# Interface substitutions in a minibinder for a halobacterial UspA domain protein

The target was a UspA domain protein from Halobacteria, a member of the universal stress protein family; the sequence used may represent a single domain. The site comprised a strand near its C-terminus, parts of two helices and the adjoining loops.

Target sequence: MSNSLFRRVVAPVATPDDAATTADALVPHVTGTDSTVVAVHVIEKAGGAPDKASVAQREQYASDVFDVFADGFEDTGLTLETDLRYGTDVAATIIDAAHDNDASAIVFTPRGGSRWRKLLTGDVTHKLVTESNVPILSLSDREVNEA

Starting 85-residue minibinder: SIYTLRVDYLDGSSMTIYGSHPFEEPNAVAFFDYKTKELIFFSPEKQIAYVYDKDGNKIELTYEEFKERQAEAVVEFIEERAGLR

Backbone model:
């Protein structure tokens, strides 16, 4: 194993709040390294053509998500890349993005939304691990409070 | 089932790794040192540690070698998690 865990991190981000949470969690782990972070946003296709929400509107939303993510890396000196994808299966699309980007890991912050909590449970986690061939990381951005 | 490992940092942050690791055992400890960028897997049952440096090069250490190599705070944390004190 000749590369670090955080060499090229694929970070799926679904909403501006998720992007902010994910960036906050990632920055302390990668600052001061030569890491590359790839933000991935998936526009879901629900089995048909998008309805009246224009492609432009969805792409603007994705741009807003990426802008929030990039703001979280301001002044870190890290290389940030973006990858916008369309797919009917979010997990499969994330796996494809990880392969295409030569990821060393896929990172989630489940506190950023219930979508990632559901994704990281049960059979979906097994598929992510086995089909991506890279570690799946779930980051926490706060100290554990001792009672 | 897939093994999961909680990896703690000294600053109180953490991560969970989903997937295989060198010791697929319930008491294995994983730790990441953000200053050195080393990832450490320790098996209390086997009394060995694997240390992966920032480039991913692996060093296999006996427990005594591990204690001599690592910062005291890291060793103390891993011993607590592993039940070695």
């Amino acid at each position: 194993m000749s590369n670090s865990l955080f060499r090229r991190v694929v970070a799926p981000v679904a909403t501006p709040d998720d992007a902010a949470t994910t960036a906050d969690a990632l920055v302390p782990h990668v600052t001061g390294t030569d890491s590359t972070v790839v933000a991935v946003h998936v526009i879901e296709k629900a089995g048909g053509a998008p309805d009246k929400a224009s492609v432009a509107q969805r792409e603007q939303y994705a741009s807003d998500v990426f802008d929030v993510f990039a703001d979280g890396f301001e002044d870190t000196g890290l290389t940030l890349e973006t990858d916008l994808r369309y797919g009917t299966d979010v997990a499969a699309t994330i796996i494809d993005a990880a392969h295409d980007n030569d990821a060393s890991a896929i990172v989630f912050t489940p506190r950023g939304g219930s979508r990632w909590r559901k994704l990281l449970t049960g059979d979906v986690t097994h598929k992510l691990v086995t089909e991506s061939n890279v570690p799946i990381l779930s980051l926490s951005d706060r100290e554990v409070n001792e009672a | 089932s897939i093994y999961t490992l909680r990896v703690d940092y000294l600053d109180g942050s953490s991560m969970t790794i989903y997937g295989s690791h060198p010791f697929e055992e319930p008491n294995a400890v994983a730790f990441f040192d953000y200053k050195t960028k080393e990832l450490i897997f320790f098996s209390p049952e086997k009394q060995i540690a694997y240390v992966y440096d920032k480039d991913g090069n692996k060093i296999e250490l006996t427990y005594e070698e591990f204690k001599e190599r690592q910062a005291e705070a890291v060793v103390e944390f891993i011993e607590e998690r592993a039940g070695l004190r």

All structures were computed, so every effect on binding is a prediction and not a measurement. Each mutant was made from, and compared with, the best design so far, called the reference. Substitutions were always in the binder.

## The second strand and its surroundings

The first mutant combined methionine 15 to phenylalanine, lysine 37 to leucine and tyrosine 52 to isoleucine, in the second, fourth and fifth strands. The original residues had no assignable contacts, because the starting design could not be placed reliably on the target. Predicted binding was weaker. The mutant's placement was also uncertain, leaving no structural explanation.

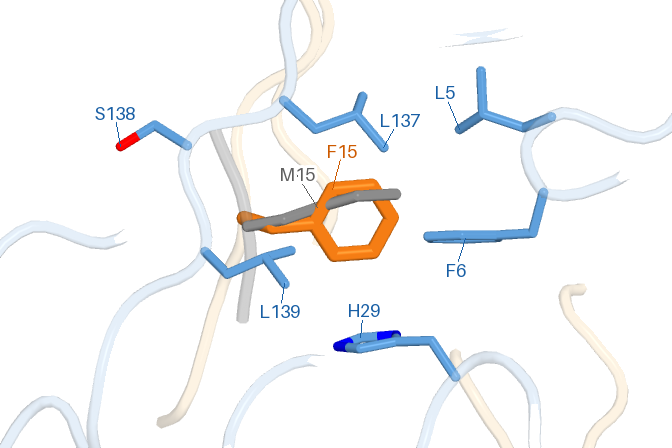
Methionine 15 (gray) to phenylalanine (orange), with target residues in blue, including Phe6, Leu137 and Leu139. Dashes in these pictures mark polar contacts in a single prediction; the discussion ignores those that don't recur across predictions.

Again from the starting design, with its undefined contacts, glycine 19 to serine in the second strand was joined by histidine 21 to glutamate in the following loop and lysine 67 to leucine in the first helix. Predicted binding was much stronger, and this mutant became the reference. The binder now adopted a defined position, with Ser19 grazing target Val129, while Glu21 and Leu67 made no consistent contact. Serine may have steadied the strand by replacing a flexible glycine, but its contribution was not isolated.

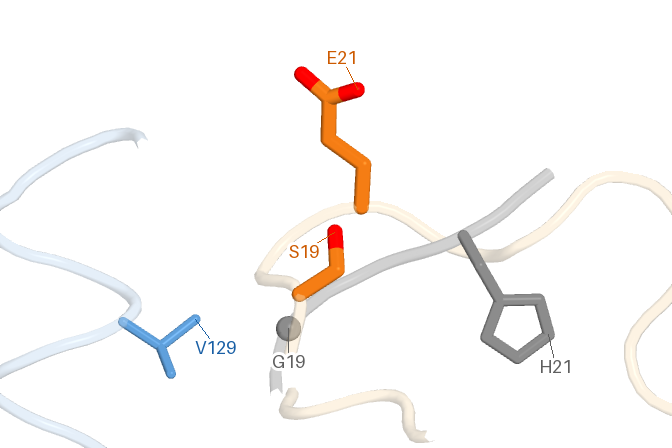
Glycine 19 to serine and histidine 21 to glutamate, with target Val129.

Isoleucine 17 to arginine was tested with leucine 39 to valine and tyrosine 52 to phenylalanine. Ile17, in the second strand, had rested against target Leu137, and the other two had brushed target Ser2. The set was predicted to be very harmful. No reliable complex remained, plausibly because a long, charged side chain suited the hydrophobic surface of target Leu137 poorly.

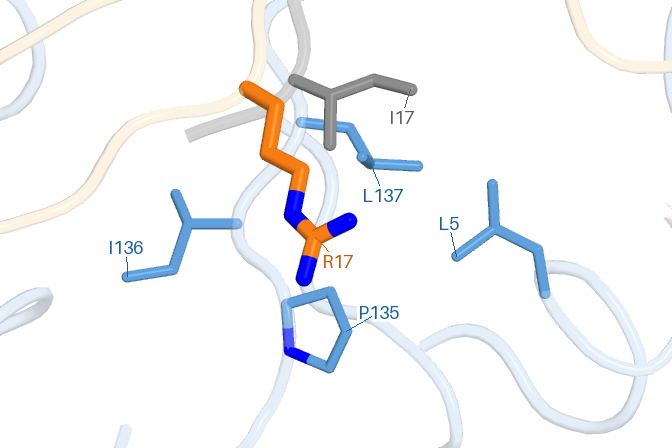
Isoleucine 17 to arginine, with target Leu5, Pro135, Ile136 and Leu137.

Another mutant carried isoleucine 17 to phenylalanine, serine 19 to tryptophan and aspartate 53 to leucine. Ile17 and Ser19 had met target Leu137 and Val129 respectively, while Asp53 in the fifth strand had no regular partner. Predicted binding was far weaker. The binder lost its defined position, perhaps because two bulky rings on one face of the strand prevented a close approach.

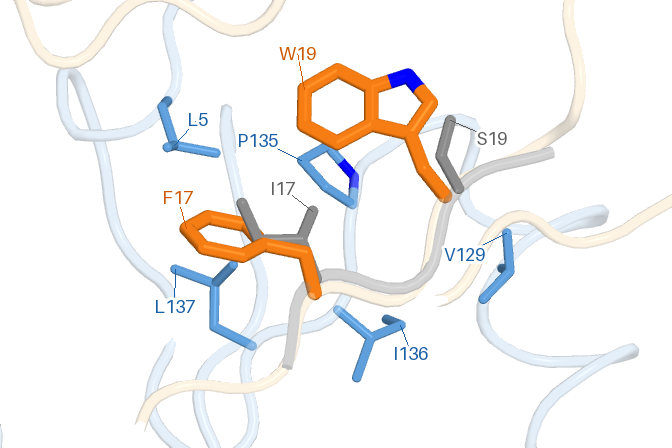
Isoleucine 17 to phenylalanine and serine 19 to tryptophan, with target Leu5, Val129 and Leu137.

Isoleucine 17 to tryptophan was paired with leucine 39 to tyrosine, altering the residues beside target Leu137 and Ser2. The pair was predicted to be strongly harmful, and the complex became uncertain. Every replacement for Ile17 had been larger, which suggested limited room, although none was tested alone.

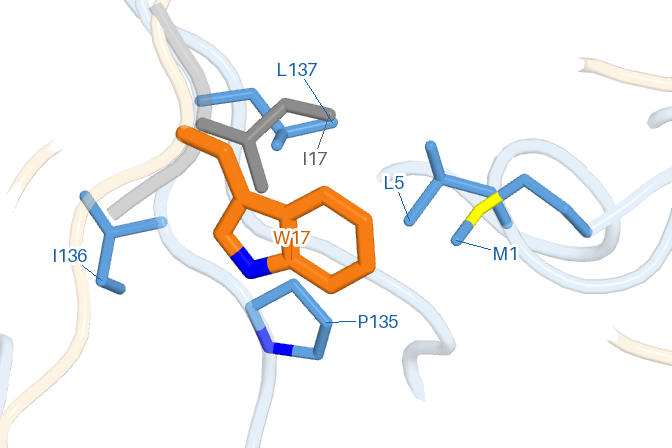
Isoleucine 17 to tryptophan, with target Met1, Leu5 and Leu137.

## The third strand and the following loop

Phenylalanine 32 to arginine, in the third strand, came with serine 43 to aspartate in the fourth. Phe32 had lain against Pro28 and His29 on a target helix, whereas Ser43 had no lasting contact. Predicted binding was much weaker. The mutant could not be positioned with confidence, possibly because arginine put a charge where an aromatic ring had covered the two target rings.

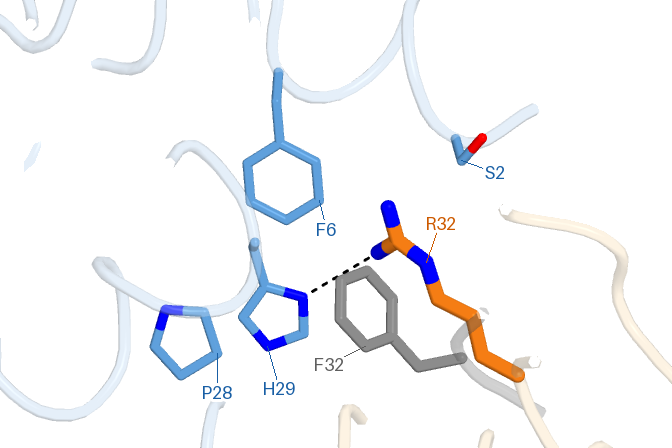
Phenylalanine 32 to arginine, with target Phe6, Pro28 and His29.

Tyrosine 34 to leucine, in the loop after that strand, was combined with alanine 73 to methionine in the second helix. Neither original residue had touched the target consistently. The pair was predicted to be very helpful and was carried into the new reference. Leu34 settled against target Pro28 and His29, while Met73 had no steady partner. Binder Phe32 gained contact with target Phe6, and binder Lys37 with target His29, although binder Met15 lost target Leu137. The smaller, nonpolar leucine probably fitted the helix surface better, but a contribution from Met73 could not be excluded.

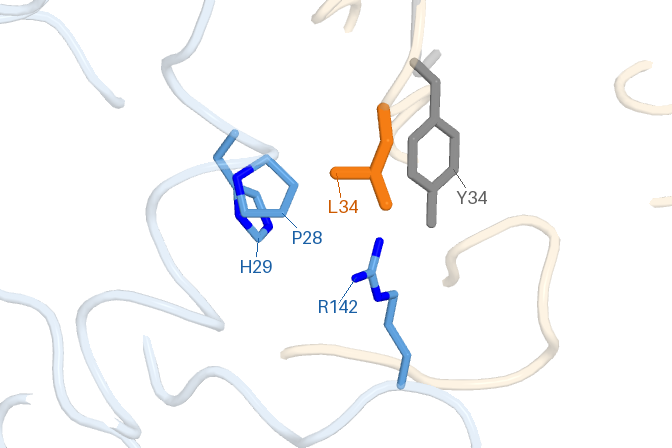
Tyrosine 34 to leucine, with target Pro28, His29 and Arg142.

## The framework behind the interface

Alanine 30 to glycine and isoleucine 59 to arginine changed positions in the third and sixth strands that had not engaged the target. Predicted binding was far weaker. Neither new residue engaged it either, but binder Phe32 lost target Phe6 as binder Met15 regained target Leu137. Glycine and arginine favor strands less than the residues they replaced, so the sheet may have loosened.

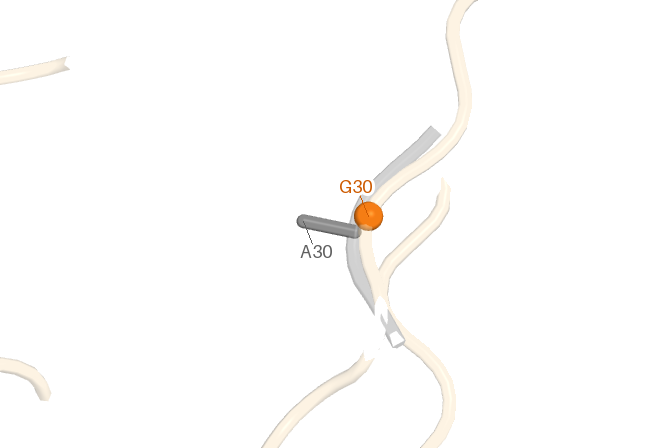
Alanine 30 to glycine, with no target residue near enough to draw.

Alanine 30 to glycine was also tried with asparagine 27 to valine in a loop and lysine 58 to arginine in the sixth strand, all at positions without stable target contacts. This combination was predicted to be very harmful. The new residues stayed out of the interface, yet binder Ser20 lost target Val129 and Thr130, while binder Ser13 gained target Asp141. An indirect effect through a more flexible sheet was again plausible.

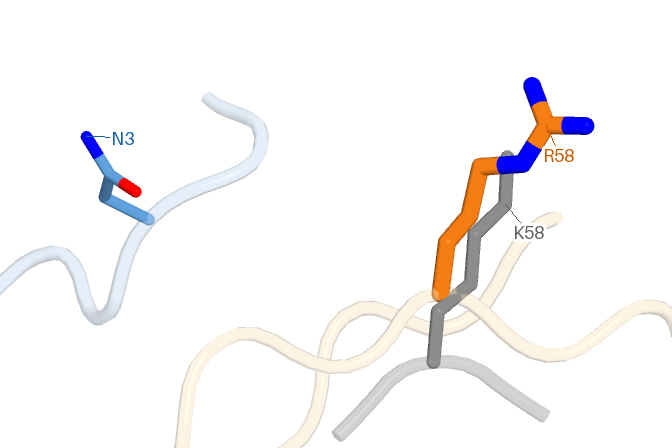
Lysine 58 to arginine, with target Asn3.

Proline 26 to glycine and glutamine 70 to methionine replaced two loop residues with no regular target partners. Much weaker binding was predicted. The replacements found no partners, although binder Met15 reached target Leu137 and binder Lys37 reached target Pro28. These added contacts did not explain the result; loss of proline's rigidity was one possible cause.

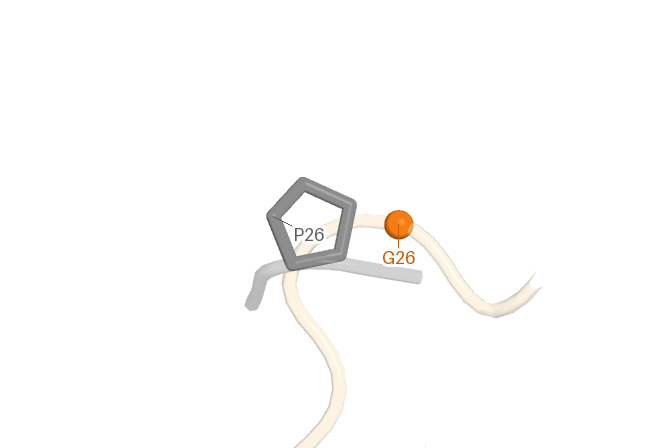
Proline 26 to glycine, with no target residue in drawing range.

The next mutant combined proline 26 to glycine, asparagine 27 to valine and, in the first helix, arginine 69 to lysine. None of the original residues had contacted the target steadily. The set was predicted to be harmful. These positions remained unengaged, while binder Ser20 lost target Val129 and binder Met15 gained target Leu137, perhaps reflecting a looser loop.

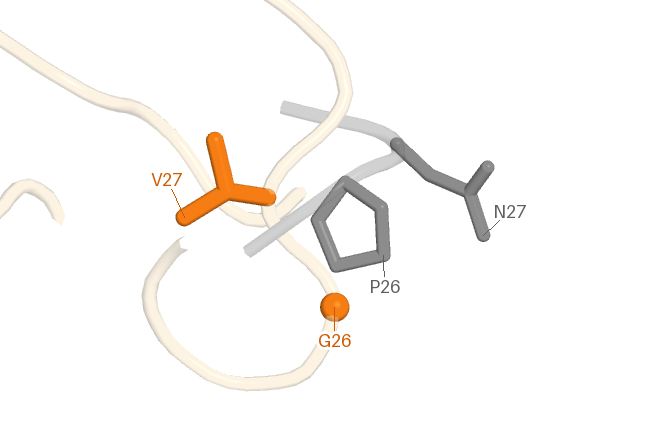
Proline 26 to glycine and asparagine 27 to valine, with the old binder overlaid on the new pose and no target residue close enough to show.

Lysine 58 to arginine and isoleucine 59 to arginine altered sixth-strand neighbors that had no persistent contact with the target. Predicted binding was weaker. Neither arginine formed such a contact, and the interface offered no explanation.

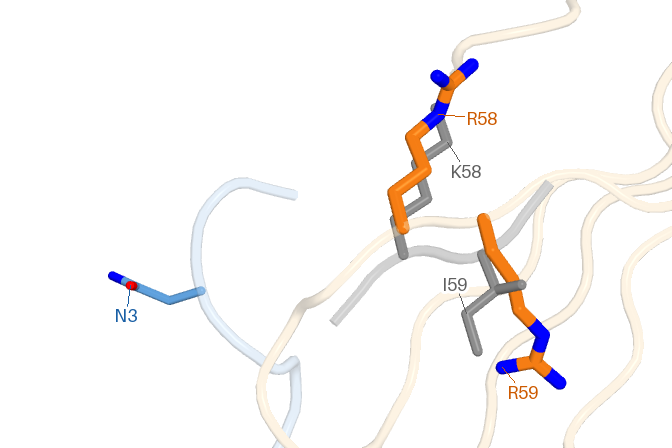
Lysine 58 to arginine and isoleucine 59 to arginine, with target Asn3.

## The loops and margins of the site

Three loop substitutions were made together: serine 20 to asparagine, phenylalanine 23 to tyrosine and lysine 54 to glutamate. Ser20 had touched target Val129 and Thr130, Phe23 target Met1, and Lys54 target Thr33. They were predicted to be highly harmful, and the binder no longer had a reliable placement. Glutamate may have been repelled by target Asp34, next to Thr33, though either of the other changes could also have disturbed the fit.

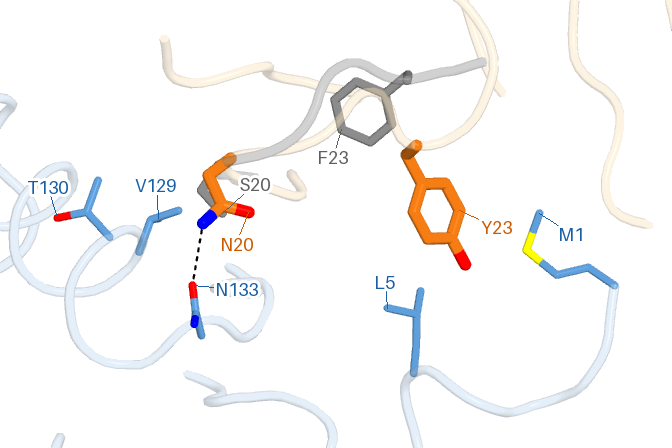
Serine 20 to asparagine and phenylalanine 23 to tyrosine, with target Met1, Val129 and Thr130.

Aspartate 11 to alanine in a loop accompanied serine 14 to tyrosine and tyrosine 52 to leucine in the strands. Asp11 had grazed target Arg142 and Glu143, Ser14 had brushed target Ser140, and Tyr52 had rested on target Asn3. Predicted binding was far weaker. Tyr14 lay against target Ser140 and shared a backbone hydrogen bond with it, but Ala11 lost contact and Leu52 only skimmed target Ser2 and Asn3. The losses may have outweighed the gain along the strand.

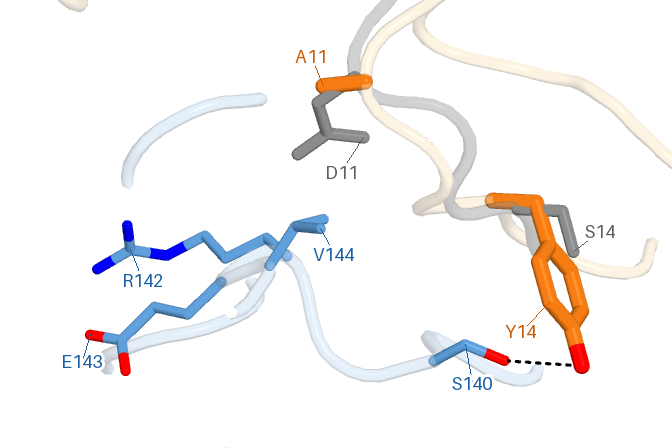
Serine 14 to tyrosine and aspartate 11 to alanine, with target Ser140, Arg142 and Glu143.

Proline 26 to glycine was then paired with lysine 58 to arginine, both at positions lacking a steady target partner. The pair was predicted to be very harmful. Neither acquired a partner, and a new contact between binder Ser13 and target Asp141 did not account for the outcome. Every mutant with Gly26 had fared worse, consistent with a structural role for the proline.

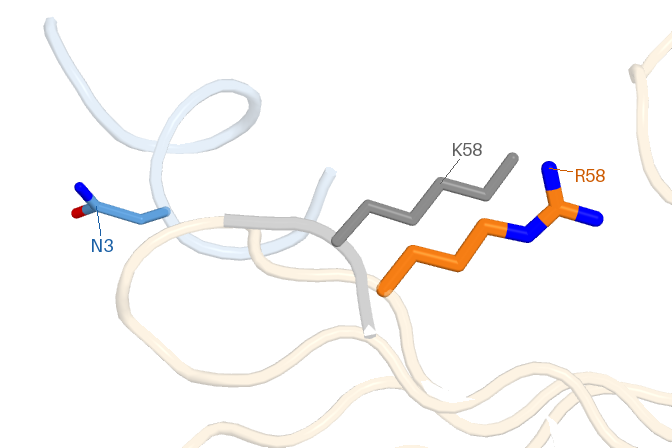
Lysine 58 to arginine, shown with target Asn3.

Leucine 34 to tyrosine and leucine 67 to lysine restored two starting residues. Leu34 had covered target Pro28 and His29, while Leu67 had no consistent contact. Predicted binding was weaker. Tyr34 kept only target Pro28, which binder Phe32 and Lys37 now also touched, having lost their packing against target Phe6 and His29 respectively. Binder Ser20 lost target Val129 as well. This supported a better fit for leucine at position 34, without separating it from position 67.

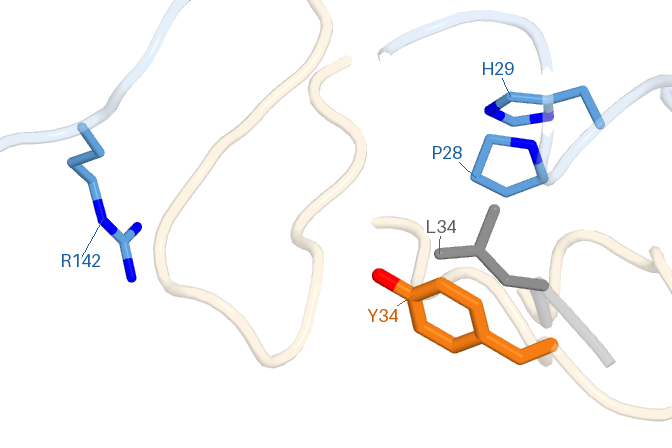
Leucine 34 to tyrosine, with target Pro28, His29 and Arg142.

Serine 20 to asparagine and lysine 54 to glutamate were combined with leucine 84 to phenylalanine near the C-terminus. Ser20 had met target Val129 and Thr130, Lys54 had met target Thr33, and Leu84 had been unengaged. Much weaker binding was predicted, and the binder shifted on the target. Asn20 kept target Val129 and hydrogen-bonded to target Asn133 but lost Thr130. Glu54 left target Thr33 and only grazed target Asn3, while Phe84 found no partner. Charge repulsion at position 54 again offered a possible reason.

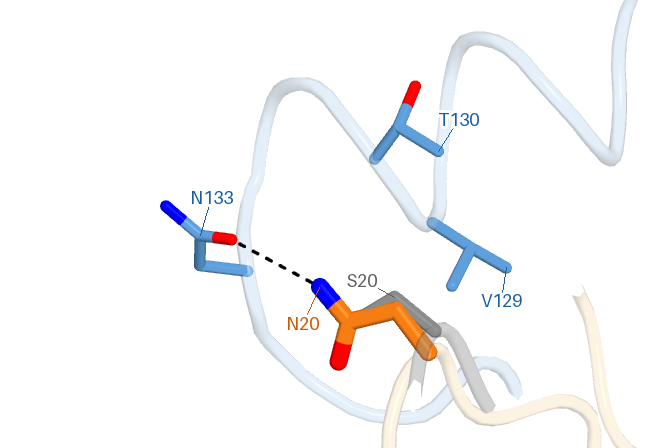
Serine 20 to asparagine, with target Val129, Thr130 and Asn133.

## The whole interface

The best design carried glycine 19 to serine, histidine 21 to glutamate, tyrosine 34 to leucine, lysine 67 to leucine and alanine 73 to methionine. Its predicted binding was far stronger than that of the starting design, and its interface was modeled with confidence.

Final sequence: SIYTLRVDYLDGSSMTIYSSEPFEEPNAVAFFDLKTKELIFFSPEKQIAYVYDKDGNKIELTYEEFLERQAEMVVEFIEERAGLR

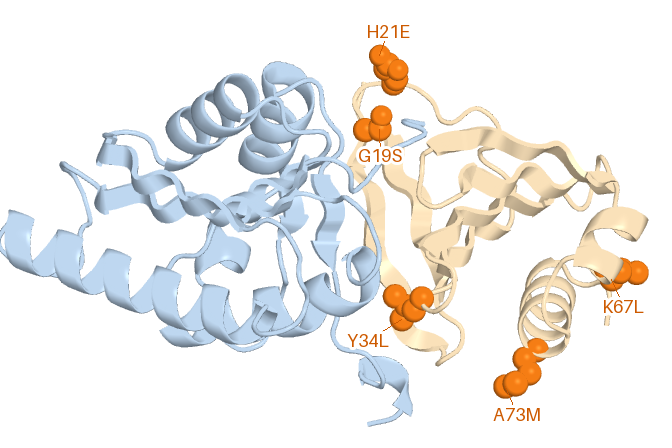
The final complex, with the target in pale blue, the binder in pale orange and side chains that differ from the start as orange spheres.

The predictions favored a binder that paired its second strand with the target's strand, through backbone hydrogen bonds from Thr16 to target Ser138 and from Tyr18 to target Ile136. Largely hydrophobic side chains flanked this pairing: Met15 on target Leu139, a compact Ile17 on target Leu137, and Tyr18 on target Thr125 and Ile136. Binder Ile2 and the small Ser20 met the target helix around Val129.

A second patch centered on target His29, where the models favored an aromatic residue at binder position 32 and a medium-sized aliphatic one at 34. Binder Tyr9 hydrogen-bonded to that histidine, and binder Lys37 to the backbone of target Pro28. At the rim, the rings of binder Phe23 and Tyr52 met target Met1 and Asn3, binder Gly56 formed a backbone hydrogen bond with target Asn3, and binder Lys54 lay on target Thr33.

Because substitutions always came in groups, individual preferences remained inferences. Within that limit, the predictions favored avoiding bulky or charged residues at binder position 17, arginine at 32, negative charge at 54 near target Asp34, and glycine at 26 or 30 in the supporting framework.